Shaping a nanobody against a Pseudomonas DUF7693 protein

A tyrosine on one strand of the target, a DUF7693 domain-containing protein from Pseudomonas, meets the starting nanobody's framework, CDR2 and CDR3 at once. More tyrosines and several acidic residues lie across the same site.

Target sequence: MAAHSSQVGSVSENTAAELSAREVCQVLREVTFERRMMTKESQASWDEIYAGYFVVSVEGWRISIYNDCDTLDYCEECISSDGRRWSFDSGDRFGTDPIALLSTWQHQTLERLLKAL

Starting nanobody: EVQLVESGGRLVRTGGSLRLSCAASGRTFSRLPNGWFRQAPGKEREVVAAISRRKGSTWHADFVKGRFTISRDNAKNTVYLQMNSLKPEDTAVYYCAAGEIISSYGNLDYWGQGTQVTVSS

A model of the two together, with the target as the first chain:
């Protein structure tokens, strides 16, 4: 006997159209291992942004990453090459962020690569 | 959808202090980074300070570092610029701005009308 209560607004019912944070994190890991190419889409370089998001392309994925006063902070949004979307839930500040799933080395490496674009 | 109104600009003596305020309206104020810019006569507009939306981290231009401090009170929808040790070179119209990206390019969504700061010798 299954005793389930439905929760309105807390369950994603469109999982086929949404990216998971783990999927985004995996793409970013592959950038840190130089297995995927990352290019800049933003007009400004990382060092020219004082606060705001920085947009990159990773082999058809579009990833918006927040530059918090020259520090790699979090992933704001990601659109996969097949059109699936992940976005940071601003109403849940403790929600999983793909940047937070990176190891310390991966985080530092990604930050260096972003600054080099 | 955000309206920004600066206040507090006035004439002050060299070495003096002044606090600028930027009152914001609109429900998206706390969701955007904020910045202070200035423009002296005959010069290009330049960024003075920025504050991020999430952590409230701050950045200050080298020419004001140690003298000016940006801060934000989200409950009052207000951004401040505390200006200490003022110099004649700080004379300019000061603008409050908000946008998704505070950058050197200055292409921001929302700008105030500006407040004049004049520093006399």

Every structure and change in binding here is computed rather than measured. Numbering runs sequentially along each chain, without an antibody scheme. Mutations are always in the nanobody, and each mutant is built on and compared with the template, the best design so far.

We begin in CDR1 with threonine 28 to isoleucine, at a position with no lasting target contact. When this mutation enters the template, predicted binding holds about steady. Isoleucine finds no partner either, and the template keeps threonine.

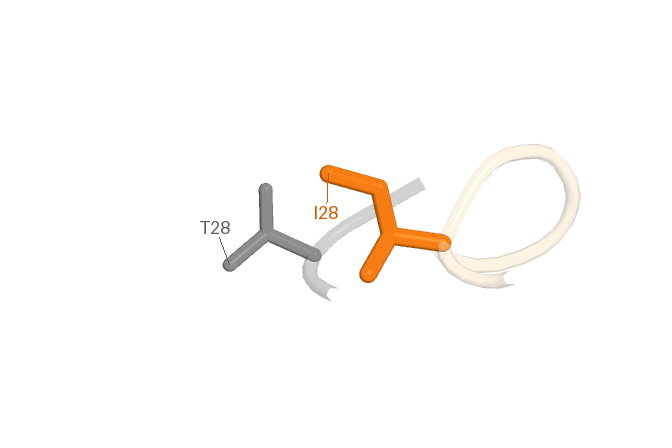
Threonine 28 (gray) to isoleucine (orange), with no target residue (blue in other close-ups) near enough to draw. These views use one predicted model apiece and draw its polar contacts as dashes; the text follows the consensus of the predictions, so the two can differ.

Arginine 53 to serine, in CDR2, removes a hydrogen bond to target Tyr74 and a salt bridge with Glu76. The predicted consequence is better binding, and this mutant becomes the template. Serine hydrogen-bonds to target Tyr66 through both backbone and side chain, suggesting that a short polar residue fits here better than a long charged one.

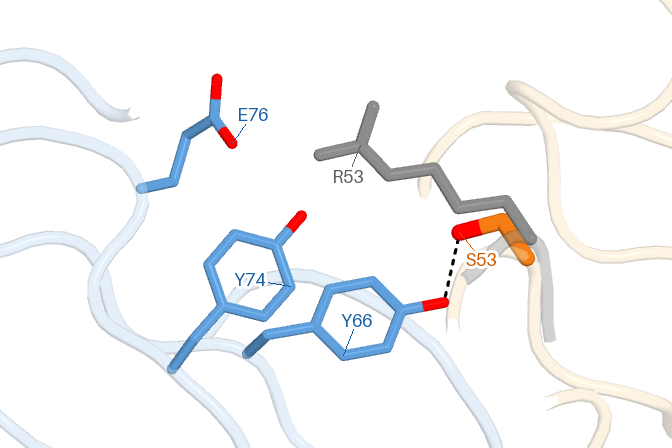
Arginine 53 to serine, with target Tyr66, Tyr74 and Glu76.

Next come serine 52 to aspartate, threonine 58 to isoleucine and isoleucine 101 to valine. The serine touches target Tyr66 and hydrogen-bonds to Asp68, the threonine grazes Cys69, and the isoleucine rests on Ile49. Per the model, the combination lowers affinity. No reliable binding arrangement emerges, though repulsion between the new aspartate and target Asp68 is plausible.

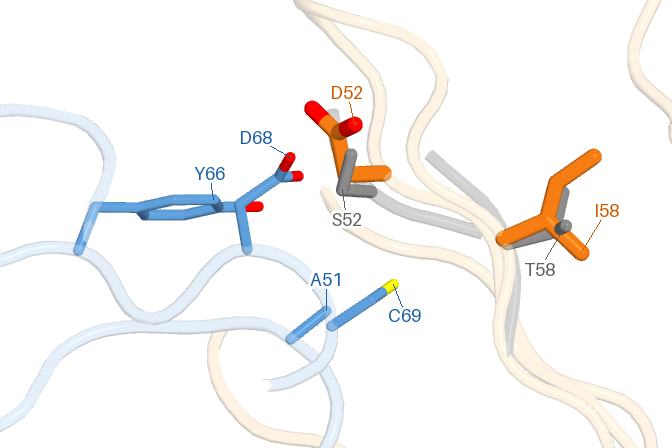
Serine 52 to aspartate and threonine 58 to isoleucine, overlaid on the template's pose with target Tyr66, Asp68 and Cys69.

Consider lysine 55 to alanine, isoleucine 102 to leucine and serine 104 to threonine. The lysine forms a salt bridge with target Asp73, while the CDR3 pair bonds to the backbone of target Glu48, Tyr50 and Ala51. Owing to these mutations, the modelled complex weakens sharply. Its geometry is uncertain, so the lost positive charge is only one suspect.

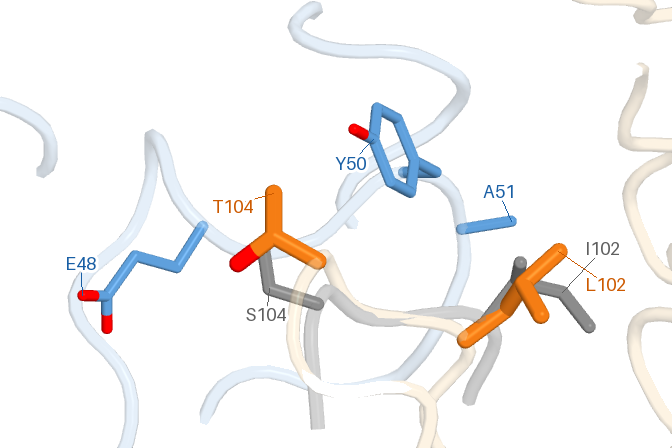
Isoleucine 102 to leucine and serine 104 to threonine, with target Glu48, Tyr50 and Ala51.

Isoleucine 101 to methionine and serine 104 to alanine alter residues that respectively touch target Ile49 and hydrogen-bond to Glu48 and Tyr50. So changed, the nanobody is predicted to bind more readily, and both mutations join the template. Methionine stays on Ile49, while alanine only brushes serine's former partners. Nanobody Tyr105 leaves target Ala44, but nanobody Glu100 gains a backbone hydrogen bond with target Tyr53, so CDR3 may settle better along the strand.

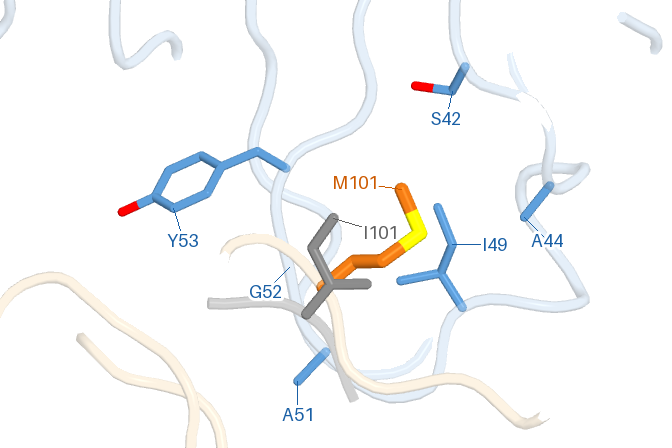
Isoleucine 101 to methionine, with target Ala44, Ile49 and Tyr53.

Now take arginine 54 to isoleucine, lysine 55 to glycine and alanine 104 to valine. Both basic residues pair with target Asp73, and the alanine skims Glu48 and Tyr50. When these mutations are introduced, predicted binding declines steeply. The nanobody cannot be placed reliably, perhaps because Asp73 loses its charged partners.

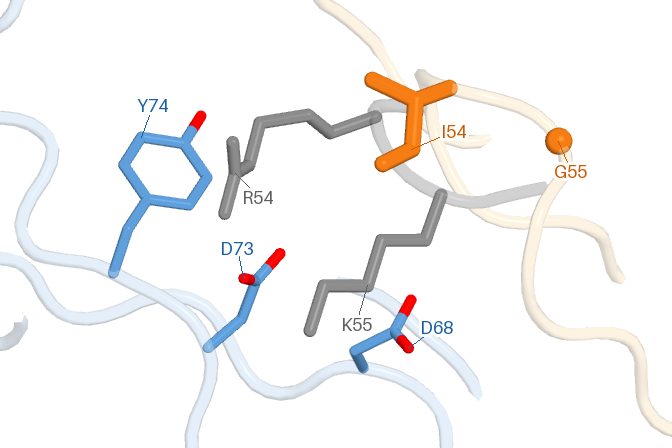
Arginine 54 to isoleucine and lysine 55 to glycine, overlaid on the template's pose with target Asp68, Asp73 and Tyr74.

Arginine 54 to tyrosine and alanine 104 to proline revisit the arginine's hold on target Asp73 and Tyr74 and the alanine's light contacts. The computed consequence is far worse binding. Tyrosine merely grazes target Phe88 and Ser90, while proline presses against Glu48 and Tyr50. Either the missing salt bridge or proline's rigid backbone could be responsible.

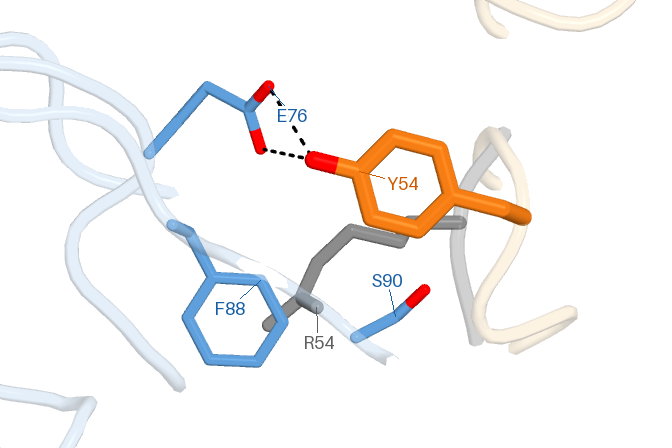
Arginine 54 to tyrosine, with the template overlaid on the new pose near target Glu76, Phe88 and Ser90.

Another mutant combines phenylalanine 29 to leucine, serine 53 to arginine and methionine 101 to valine. The phenylalanine has no regular target partner, the serine bonds to target Tyr66, and the methionine touches Ile49. Per the model, affinity falls. Yet arginine recovers target Tyr74 and Glu76, and valine adds Gly52 and Tyr53. Nanobody Glu100 loses its backbone bond, which may contribute, but added contacts evidently guarantee nothing.

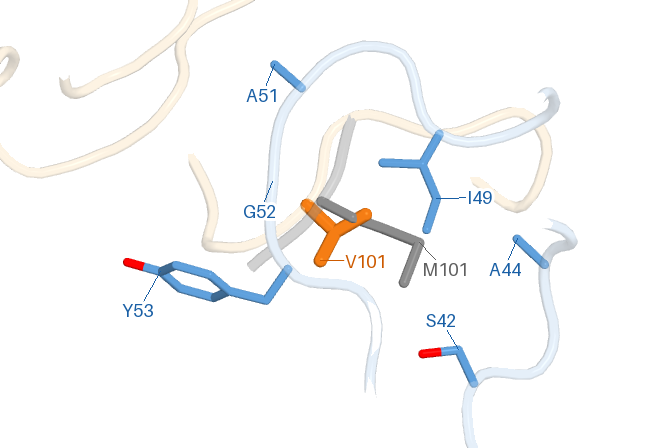
Methionine 101 to valine, with target Ile49, Gly52 and Tyr53.

Phenylalanine 29 to leucine alone isolates that noncontacting CDR1 position. Owing to this mutation, the predicted complex weakens. Leucine also stays clear of the target, so contacts do not explain the loss; phenylalanine may support the loop's shape.

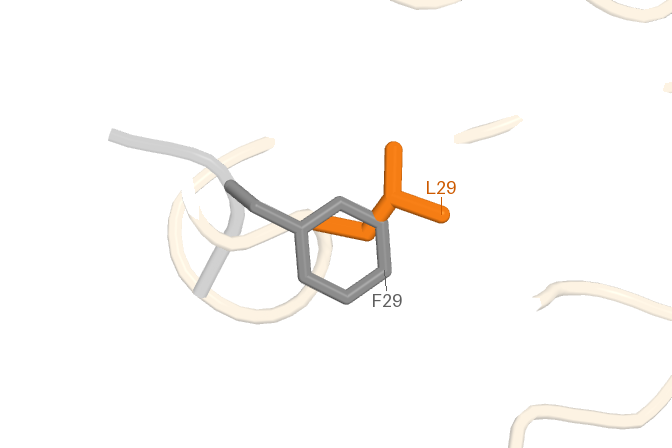
Phenylalanine 29 to leucine, with no target residue near enough to draw.

Next are tryptophan 59 to methionine, tyrosine 105 to glycine and leucine 108 to alanine. The tryptophan lies against target Tyr50, the tyrosine against Glu48, and the leucine has no stable target contact. With these mutations, the nanobody is expected to bind more readily, and all three enter the template. Methionine touches target Tyr50 and Cys69, glycine hardly reaches Glu48, and the new alanine remains unengaged. Nanobody Ala50 now meets target Tyr50, nanobody Met101 reaches target Ala44, and nanobody Ala104 bonds to the backbone of target Glu48. Less bulk may allow closer seating, though no single mutation can take the credit.

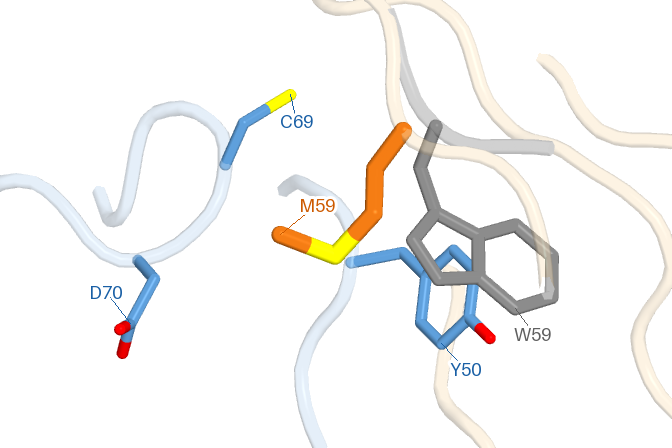
Tryptophan 59 to methionine, with target Tyr50, Cys69 and Asp70.

Serine 52 to tyrosine and serine 57 to arginine replace CDR2 residues that both hydrogen-bond to target Asp68. When they enter the template, predicted binding drops greatly. No dependable structure results; the larger side chains probably crowd the aspartate.

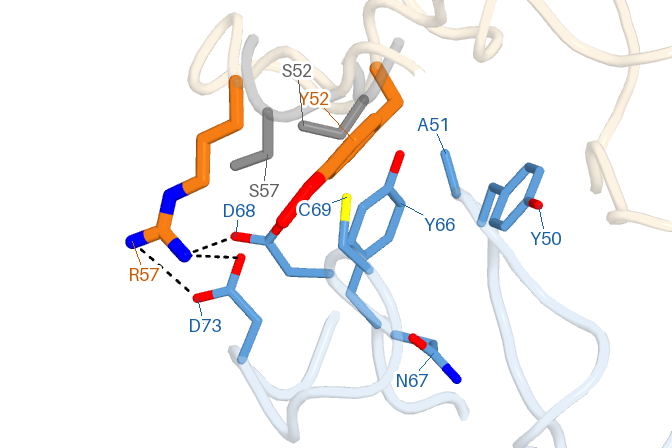
Serine 52 to tyrosine and serine 57 to arginine, with target Tyr66, Asp68 and Cys69.

Serine 53 to arginine and methionine 59 to tryptophan restore starting residues, alongside serine 103 to asparagine. The outgoing residues respectively bond to target Tyr66, cover Tyr50 and Cys69, and skim the region around Ile49. The predicted consequence is much poorer binding. The nanobody's placement is unresolved, but renewed bulk may prevent a close fit.

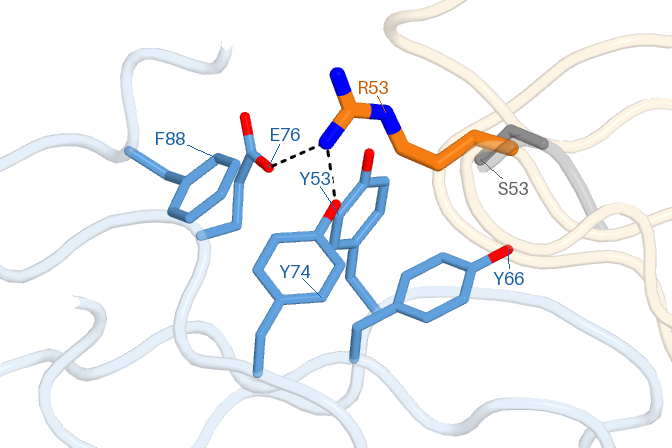
Serine 53 to arginine, with target Tyr66, Tyr74 and Glu76.

Consider isoleucine 51 to methionine, serine 57 to phenylalanine and serine 103 to threonine. Nanobody Ile51 and Ser103 touch the target only lightly, whereas Ser57 bonds to target Asp68 and rests on Cys69. Per the model, affinity falls sharply. No trustworthy arrangement is found, though phenylalanine's inability to replace that hydrogen bond is a likely factor.

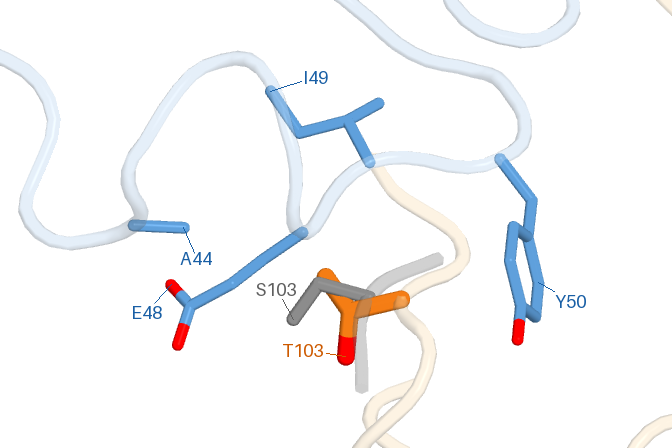
Serine 103 to threonine, with target Ala44, Glu48, Ile49 and Tyr50.

Isoleucine 102 to asparagine changes a CDR3 residue whose backbone pairs with target Tyr50 and Ala51. Owing to this mutation alone, the modelled complex weakens greatly and has no well-defined geometry. The hydrophobic, branched side chain may hold the backbone in the extended shape that pairing requires.

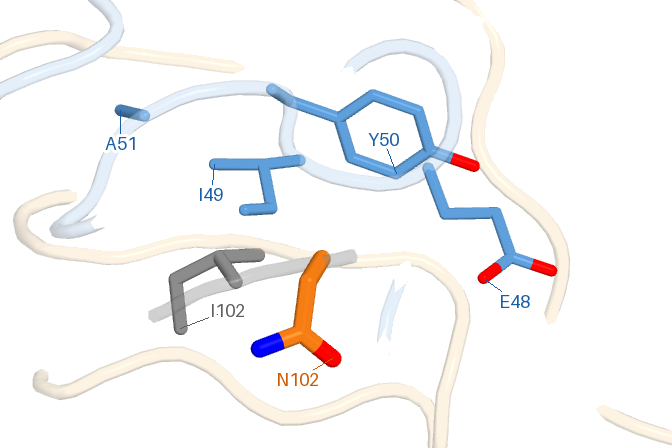
Isoleucine 102 to asparagine, with target Glu48, Ile49, Tyr50 and Ala51.

Serine 53 to glutamate and serine 57 to methionine replace hydrogen-bond partners of target Tyr66 and Asp68. So altered, the nanobody is predicted to bind far less readily. Glutamate only brushes Tyr66, and methionine leans on Asp68 without bonding. Those lost bonds, plus negative charge near an acidic surface, probably explain the decline.

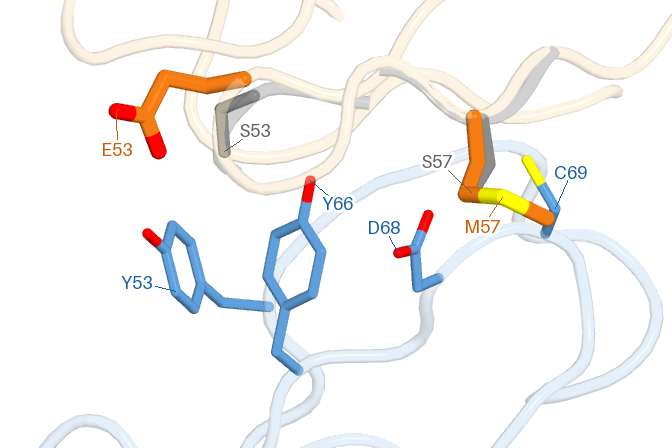
Serine 53 to glutamate and serine 57 to methionine, with target Tyr53, Tyr66, Asp68 and Cys69.

Now take arginine 54 to leucine, methionine 59 to valine and methionine 101 to isoleucine. Their respective target partners are Asp73 and Tyr74, Tyr50 and Cys69, and Ala44 and Ile49. When these mutations are introduced, predicted binding declines. Leucine moves to target Glu76 and Phe88, valine keeps the old contacts, and isoleucine loses Ala44. The nanobody shifts, and its Ser52 and Ser53 give up hydrogen bonds, possibly because the arginine helps anchor CDR2.

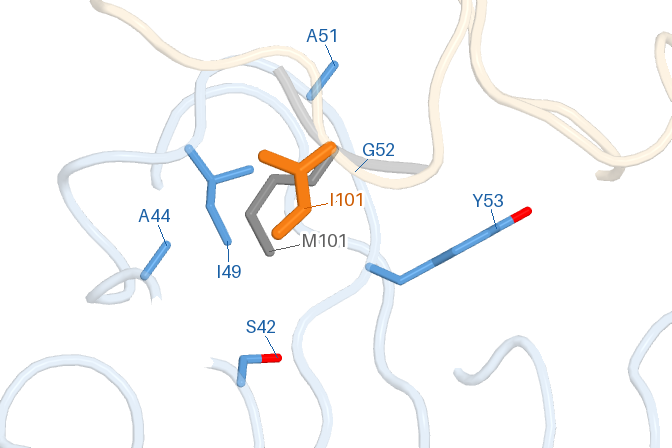
Methionine 101 to isoleucine, with target Ala44, Ile49 and Tyr53.

Serine 53 to valine and methionine 59 to tyrosine change the residues bonding to target Tyr66 and spanning Tyr50 and Cys69. The computed consequence is much worse binding. Valine keeps the backbone bond to Tyr66 but has no hydroxyl to offer, and tyrosine touches Tyr50 without Cys69. Lost polarity and added bulk may both contribute.

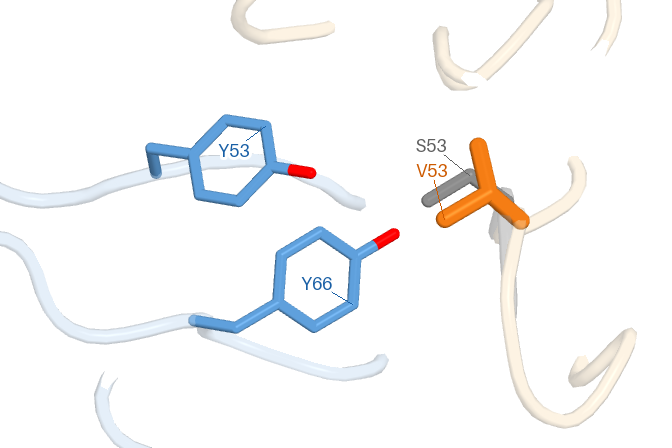
Serine 53 to valine, with target Tyr53 and Tyr66.

The best design carries Ser53, Met59, Met101, Ala104, Gly105 and Ala108. It is predicted to bind far better than the starting nanobody, with a confidently modelled interface.

Best design: EVQLVESGGRLVRTGGSLRLSCAASGRTFSRLPNGWFRQAPGKEREVVAAISSRKGSTMHADFVKGRFTISRDNAKNTVYLQMNSLKPEDTAVYYCAAGEMISAGGNADYWGQGTQVTVSS

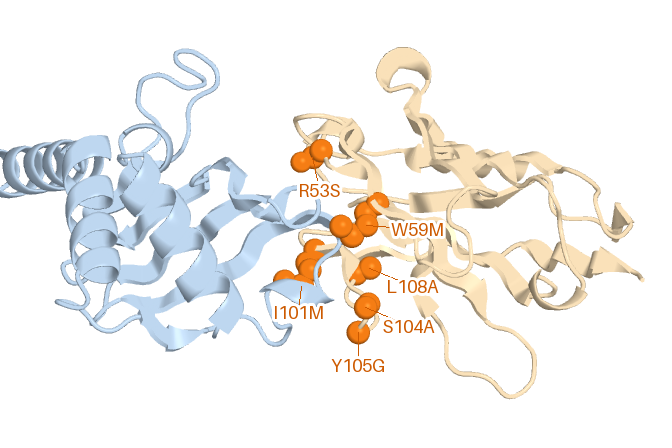
The whole complex, with the target pale blue, the nanobody pale orange and side chains that differ from the start as orange spheres.

The predictions favor a CDR2 with small hydroxyl side chains at 52, 53 and 57, facing target Tyr66 and Asp68, and positive charges at 54 and 55 for target Asp73. Flexible, hydrophobic methionines suit position 59, over target Tyr50 and Cys69, and position 101, over target Ala44 and Ile49. They also favor a CDR3 that pairs with the target's backbone, keeping isoleucine at 102 and small residues from 103 to 105, although most of these preferences come from combined mutations. They argue against bulky or acidic replacements for the CDR2 serines, removing the basic pair, asparagine at 102, and trading away nanobody Phe29 merely because it does not touch the target.